Biochemist: The target is a molecular chaperone from Enterobacteriaceae, possibly just one domain of it: MNKIFFYLLLCVVSTAHSAINLGQTRVIYNENDKAAMFDVNNNTDKPYMVQTWLDNGNPDETPANLPMLITPPILKLDGHKSAVLRAIYQGNGFPEDVESVVWINVQEIPTIENEENTLQLAQRIRIKLFYRPVGLNMTLPEAVEKLQWQCHGHTLRAINATPLHISLTQLHINGQNIDADMVNPHDERTFALSQQKVSHIGFSWVDDYGGTNAVNNIPVSCN

The starting nanobody, numbered sequentially along its chain, is: QVQLQESGGGLVQAGDSLRLSCAASGRTISSLVMGWFRQAPGKEREFVAASLSTTYYADSVKGRFTISRNNAKNTVYLQMNSLKPEDTAVYYCVATTYSSEGLGQYAELYQYWGQGTQVTVSS

Predicted structure:
Amino acid sequence: MNKIFFYLLLCVVSTAHSAINLGQTRVIYNENDKAAMFDVNNNTDKPYMVQTWLDNGNPDETPANLPMLITPPILKLDGHKSAVLRAIYQGNGFPEDVESVVWINVQEIPTIENEENTLQLAQRIRIKLFYRPVGLNMTLPEAVEKLQWQCHGHTLRAINATPLHISLTQLHINGQNIDADMVNPHDERTFALSQQKVSHIGFSWVDDYGGTNAVNNIPVSCN
Amino acid sequence: QVQLQESGGGLVQAGDSLRLSCAASGRTISSLVMGWFRQAPGKEREFVAASLSTTYYADSVKGRFTISRNNAKNTVYLQMNSLKPEDTAVYYCVATTYSSEGLGQYAELYQYWGQGTQVTVSS
Repeated sequence: MNKIFFYLLLCVVSTAHSAINLGQTRVIYNENDKAAMFDVNNNTDKPYMVQTWLDNGNPDETPANLPMLITPPILKLDGHKSAVLRAIYQGNGFPEDVESVVWINVQEIPTIENEENTLQLAQRIRIKLFYRPVGLNMTLPEAVEKLQWQCHGHTLRAINATPLHISLTQLHINGQNIDADMVNPHDERTFALSQQKVSHIGFSWVDDYGGTNAVNNIPVSCN
Repeated sequence: QVQLQESGGGLVQAGDSLRLSCAASGRTISSLVMGWFRQAPGKEREFVAASLSTTYYADSVKGRFTISRNNAKNTVYLQMNSLKPEDTAVYYCVATTYSSEGLGQYAELYQYWGQGTQVTVSS
């Protein structure tokens, strides 16, 4: 009697456990919201000081003229505690006919004590906030359905003619995954193909709740 | 545990100078961000100066006040020149182990606060 001892190798995905965690990968600010609220969590036993700010897509800059603020700008987050952050639109400055994007930054502030023994990596979390006007008359799944694909030789184009951002994560081509990226409203993105005989593509995209969704079997004709 | 003791406050005339001292115990100041806040009667606490790898000043005191350290004495100083009646306040020495350049203006950063020393500038 051979007992197959299935040793479940615990795949320790070495998650670098972030001391600070937001619990979500994007925030949706609908035009009629007074604020977008979201949690920040300390998953450790130690207290942290946390700095928060917004940027416009350049992570090395803090723009002076964003029509939105995040509060509080600094908070103390004791071990295993959570706090609420608020993004607040000032009522003017974003266009009304297209979705806008800004980035939320949440940075743990290191202590001087931690410099004595090792290189100190202060965790920084950067997630997207989408400001979504009410008059767009389109859902994100509908926008994804309208995403257009063109293929010429070894170049694939994703064309987003919609007023919404479409967060692509991967293309699926001939059993291979190719990294993808967000396609802005009324914009396009190109991808290099290493394969010659491409007749169908798939892709993965991220919904408003951070869920990954797949679309498969999109026919393409690469001239 | 860090303890901070201010000294050097008093009553002076407009245009005079004062030097405040803050003696720290429990930890060397070389491992701390050190700073000064002040609170005038009926007002909220206001940032004055902070020292880490560089120094930072509130706009209202820039060019007139200087923060400095003496590590051997474990003491931080605030040299206050060209004093104005608007500088009248209780001055607090502050310290923190949180190391973040450019954040010294936020009172929430500071874990340790002295008892305060009164500075009164008469016109």

Structural biologist: Nothing here is measured; every structure and outcome is a computed prediction.

Biochemist: Does the first step, Thr97Pro/Tyr98Leu/Ser99Trp, make the nanobody stickier to the target?

Structural biologist: No, it is predicted to be less sticky. In the starting CDR3, Thr97 and Ser99 form backbone hydrogen bonds with target Ile112 and Pro110, respectively, while Tyr98 rests against target Met49, Ile109 and Thr111. The variant cannot be placed reliably. Proline may distort that backbone pairing, but any of the three swaps could be responsible. The starting design remains the incumbent.

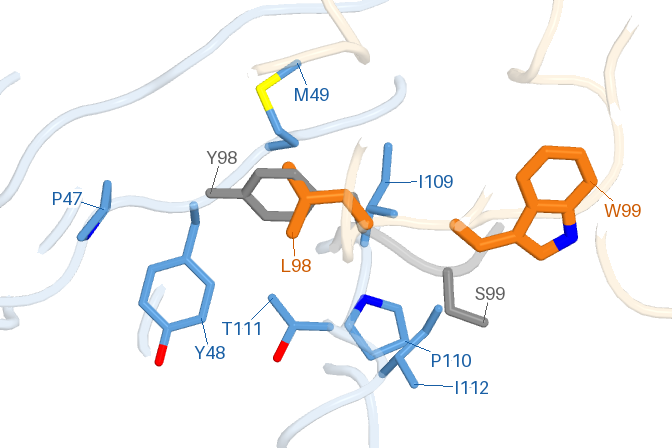
Tyr98Leu/Ser99Trp is overlaid on the earlier pose, with old side chains gray, new ones orange and target residues, including Met49, Pro110 and Ile112, blue. Dashes in these pictures mark polar contacts in a single prediction; only those that persist from model to model count as bonds in the text.

Biochemist: Would Ser100Asp make the binder better?

Structural biologist: Probably not; it looks worse and is dropped. Ser100 in CDR3 only grazes target Gln51 and Ile109, yet with aspartate no dependable binding mode emerges. A negative charge may be costly so near a hydrophobic side chain.

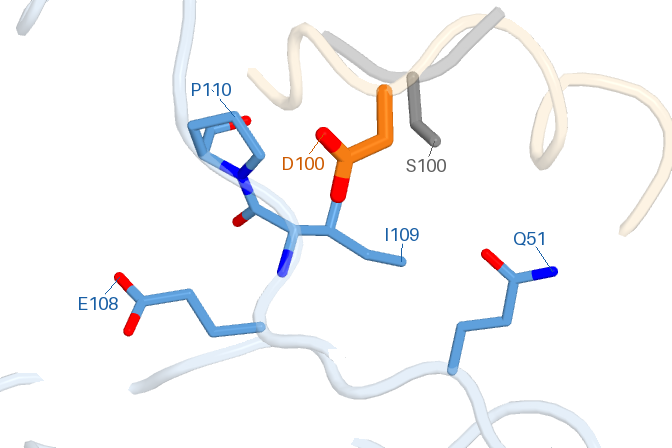
Ser100Asp is overlaid on the earlier pose beside target Gln51, Glu108 and Ile109.

Biochemist: Any binding benefit from Tyr98Asp/Leu103Ile?

Structural biologist: None. It's a predicted liability, so the incumbent stays. Tyr98 covers target Met49, Ile109 and Thr111, and Leu103, also in CDR3, meets target Gln51, Ile74 and Ile109. The variant's placement is uncertain. I suspect the trade of an aromatic ring for a small acid on a largely nonpolar patch, though neither swap is isolated.

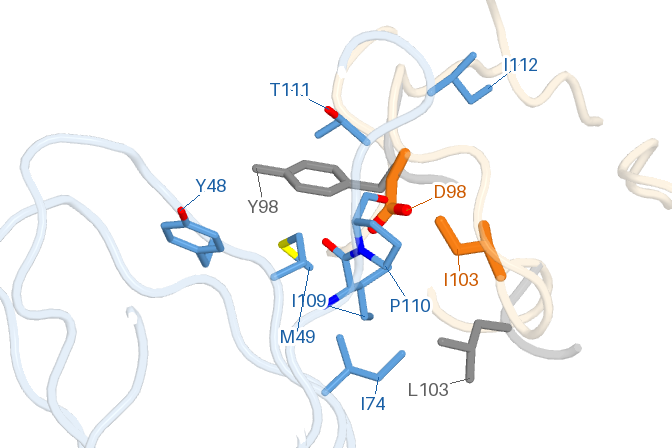
Tyr98Asp/Leu103Ile is overlaid on the earlier pose near target Met49, Ile74 and Ile109.

Biochemist: Where does Ser31Arg/Ser100Val/Leu109Val land relative to the incumbent?

Structural biologist: Above it in the predictions, so all three swaps carry forward. In CDR1, Ser31 merely brushes target Ile112, whereas Arg31 reaches a salt bridge with Glu116 in a target helix. In CDR3, Val100 keeps only a faint contact with target Ile109. Binder Leu109 skims target Met49 and Ile109, while its replacement valine settles against target Ile74. Charge pairing and closer packing could both contribute.

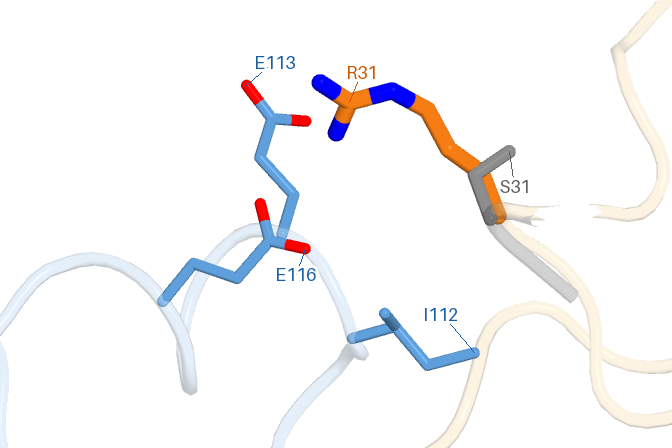
Ser31Arg is shown with target Ile112, Glu113 and Glu116.

Biochemist: Does Tyr106Met make this binder stickier?

Structural biologist: Yes, stickier as modelled, and it becomes the incumbent. This CDR3 position lies against target Ile74 both before and after, so the contacts don't explain the gain. Flexible methionine may simply fit that branched side chain better than a rigid ring does.

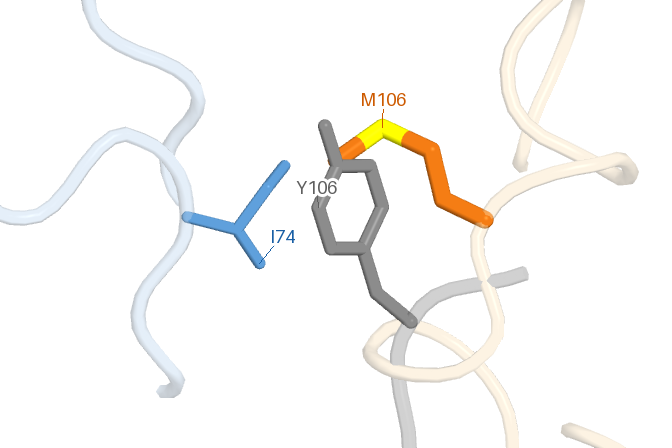
Tyr106Met is shown beside target Ile74.

Biochemist: Would Tyr98Arg/Leu103Ser improve the binder?

Structural biologist: Probably not; it looks far worse, and the incumbent holds. By now Tyr98 spans target Pro47, Tyr48, Met49, Lys76 and Thr111, while Leu103 leans on target Gln51. The variant finds no convincing placement. Arginine would bring positive charge near target Lys76, and serine offers little packing surface, so either might hurt.

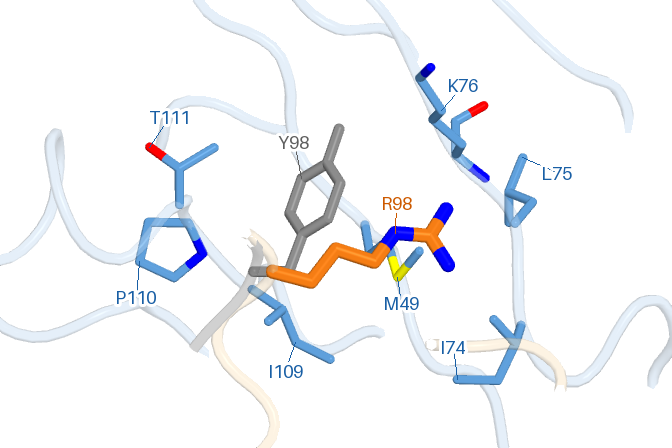
Tyr98Arg is overlaid on the earlier pose near target Met49, Lys76 and Thr111.

Biochemist: Is there any binding benefit from Ser53Arg/Leu103Ile?

Structural biologist: Yes, a predicted benefit, and both swaps are kept. Ser53 in CDR2 has no stable partner, but Arg53 forms a salt bridge with target Glu115, and neighbouring binder Leu52 gains packing against target Ile112. Ile103 meets target Gln51 just as leucine does. The new CDR2 contacts are a plausible explanation, although the paired swaps prevent assigning credit.

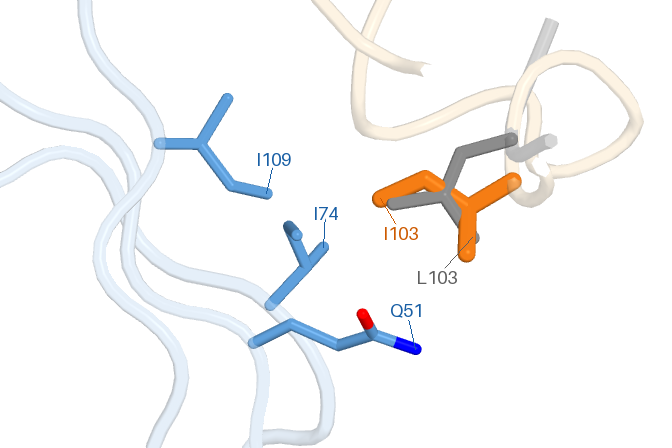
Leu103Ile is shown with target Gln51, Ile74 and Ile109.

Biochemist: Where does Ile103Val/Val109Pro land against the incumbent?

Structural biologist: Far below it, by prediction, so neither swap stays. Binder Ile103 and Val109 sit against Gln51 and Ile74, respectively, on the target's strands, while the variant has no trustworthy pose. Valine shortens one side chain and proline restricts the backbone, which may unsettle CDR3.

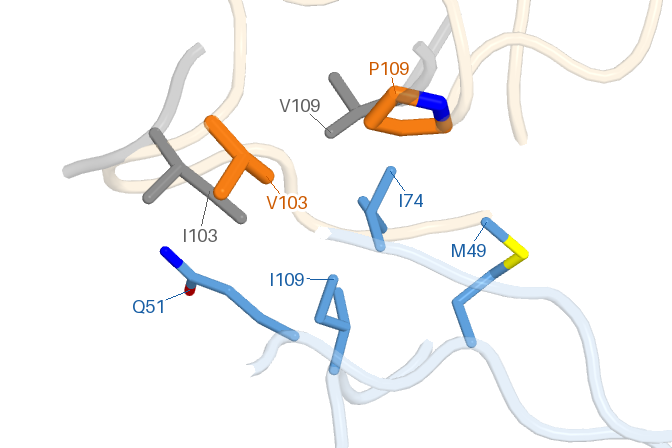
Ile103Val/Val109Pro is shown with target Met49, Gln51 and Ile74.

Biochemist: Does Tyr98Phe/Ser99Gly/Val109Tyr make the nanobody stickier?

Structural biologist: No, it is expected to be much less sticky, and is set aside. Phe98 retains all of tyrosine's packing partners. Gly99 keeps the backbone bond to target Pro110, but loses serine's packing against target Ile112 and its hydrogen bond to target Glu115. Tyr109 trades valine's close fit on target Ile74 for glancing contacts with target Met49, Ile74 and Ile109. Binder Ile103 gains packing against target Ile109, apparently too little to compensate.

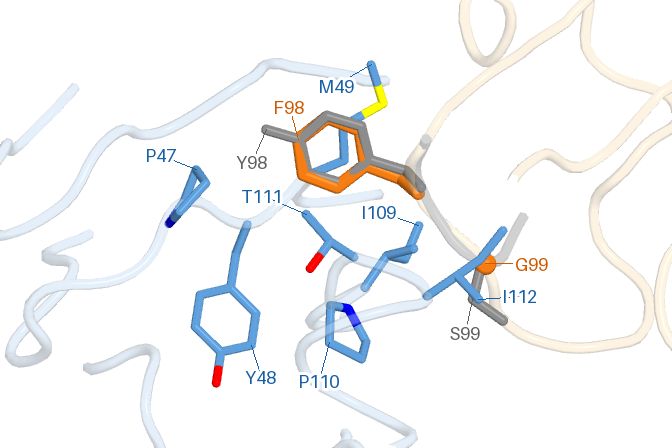
Tyr98Phe/Ser99Gly is shown with target Tyr48, Met49, Pro110 and Ile112.

Biochemist: Would Tyr98Glu/Val109Gly make it better?

Structural biologist: Probably not; the prediction is far worse, leaving the incumbent in place. Tyr98 has its broad footprint around target Met49, and Val109 contacts target Ile74. With both replaced, the complex is too uncertain to read. Losing the ring and the valine side chain plausibly removes too much nonpolar surface.

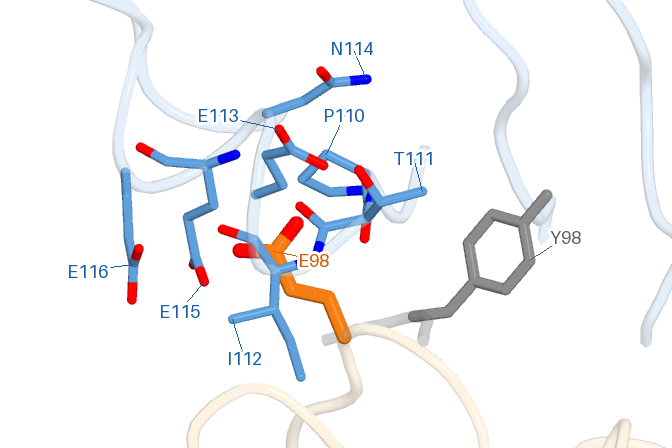
Tyr98Glu is overlaid on the earlier pose beside target Pro110 through Glu116.

Biochemist: Any binding benefit from Val33Trp/Met106Leu/Val109Ile?

Structural biologist: None. The set is a computed liability and is discarded. In CDR1, Trp33 only grazes target Ile112, as valine does. Leu106 exchanges methionine's packing on target Ile74 for light contact with it and target Gln51, while binder residue 109 shifts from target Ile74 to Met49. Tyr98 also loses target Pro47. Looser coverage of Ile74 may be part of the cost.

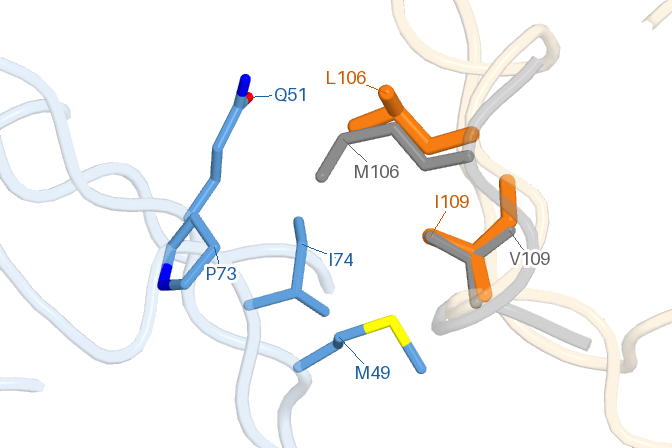
Met106Leu/Val109Ile is shown with target Met49, Gln51, Pro73 and Ile74.

Biochemist: Where does Leu32Phe/Ser99Tyr land?

Structural biologist: Far below the incumbent in the modelling, so it goes no further. Phe32 in CDR1 loses leucine's faint touch on target Ile112. Tyr99 preserves the backbone bond to target Pro110 and the packing against Ile112, but lacks serine's hydrogen bond to target Glu115. Binder Arg53 loses its salt bridge to that glutamate too, suggesting that added bulk disrupts this polar cluster.

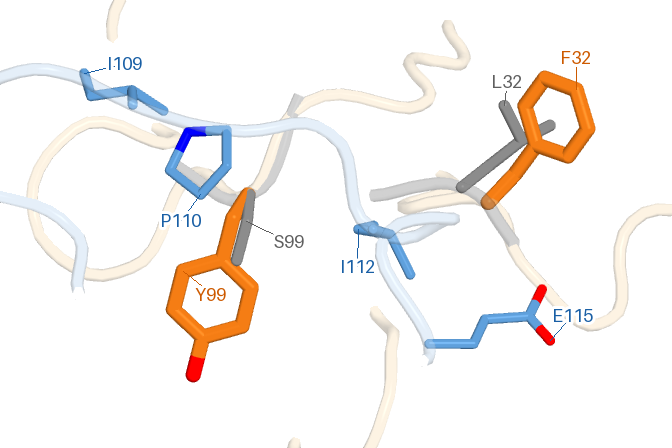
Leu32Phe/Ser99Tyr is shown with target Pro110, Ile112 and Glu115.

Biochemist: Does Arg53Met/Tyr98Leu/Ser99Thr make the binder stickier?

Structural biologist: No, far less sticky by prediction, and the incumbent stands. Arg53 and Ser99 both engage target Glu115, and Tyr98 covers the patch around target Met49. No credible pose emerges for the variant. Methionine cannot form the salt bridge, leucine lacks the flat ring, and threonine adds a branch beside the paired backbone; each could matter.

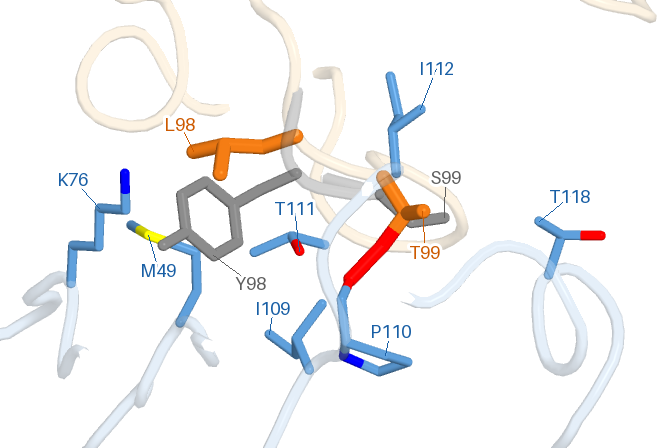
Tyr98Leu/Ser99Thr is shown with target Met49, Lys76, Pro110 and Ile112.

Biochemist: Would Leu32Asn/Leu52Gly/Tyr98Leu be an improvement?

Structural biologist: Probably not; it looks much worse and isn't kept. Binder Leu32 brushes target Ile112 and Leu52 rests against it, while Tyr98 holds its usual patch. The new contacts can't be assigned with confidence. Thinning hydrophobic contact at both sites may explain the result.

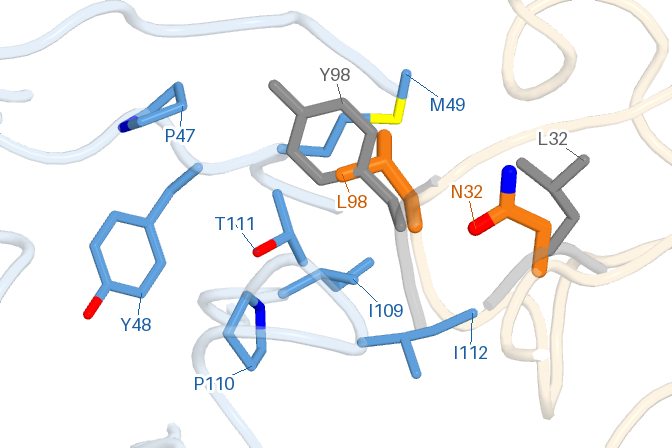
Leu32Asn/Tyr98Leu is overlaid on the earlier pose near target Met49, Thr111 and Ile112.

Biochemist: Any binding benefit from Gly104Ala/Gln111Glu?

Structural biologist: Yes, a predicted benefit, making this the incumbent. Neither original CDR3 residue has a steady target contact. Glu111 now forms a salt bridge with target Lys76, while Ala104 remains without a partner. The charge pair is the visible gain, though alanine might also help by stiffening the loop.

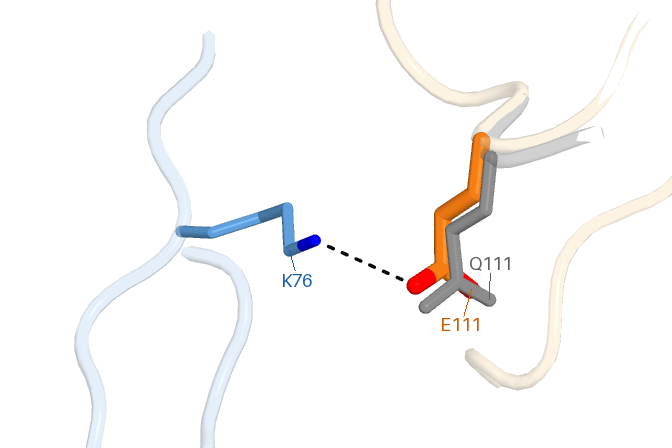
Gln111Glu is shown beside target Lys76.

Biochemist: Which design is best overall?

Structural biologist: This incumbent, carrying Ser31Arg/Ser53Arg/Ser100Val/Leu103Ile/Gly104Ala/Tyr106Met/Leu109Val/Gln111Glu. It is predicted to be far better than the start, with moderate confidence in its interface. Its sequence is: QVQLQESGGGLVQAGDSLRLSCAASGRTISRLVMGWFRQAPGKEREFVAASLRTTYYADSVKGRFTISRNNAKNTVYLQMNSLKPEDTAVYYCVATTYSVEGIAQMAEVYEYWGQGTQVTVSS

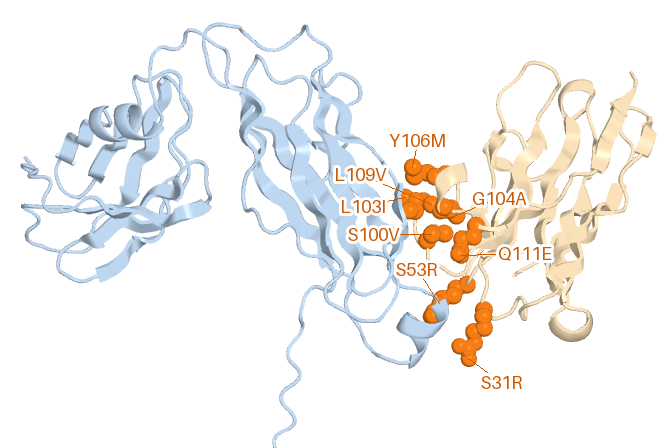
The whole final complex shows the target in pale blue, the binder in pale orange and side chains that differ from the start as orange spheres.

Biochemist: So what does this target want from a binder?

Structural biologist: The predictions favor a CDR3 whose residues 97 and 99 pair their backbone with target Ile112 and Pro110. Between them, Tyr98 spreads its ring over the patch around target Met49, and a small, polar Ser99 reaches target Glu115. Every step replacing either fares worse, though always alongside other swaps.

Around that core, they favor medium-sized nonpolar side chains: Leu52 on target Ile112, Ile103 on target Gln51, and Met106 and Val109 on target Ile74, which binder Glu108 also contacts. Complementary charges complete the interface, with Arg31, Arg53 and Glu111 facing target Glu116, Glu115 and Lys76, respectively. Of the retained swaps, only Tyr106Met shows its benefit in isolation.

On the binder, the predictions argue against aspartate at 100 and, less directly, against charge or loss of the ring at 98, glycine or extra bulk at 99, shorter side chains at 103, and proline, glycine or residues larger than valine at 109.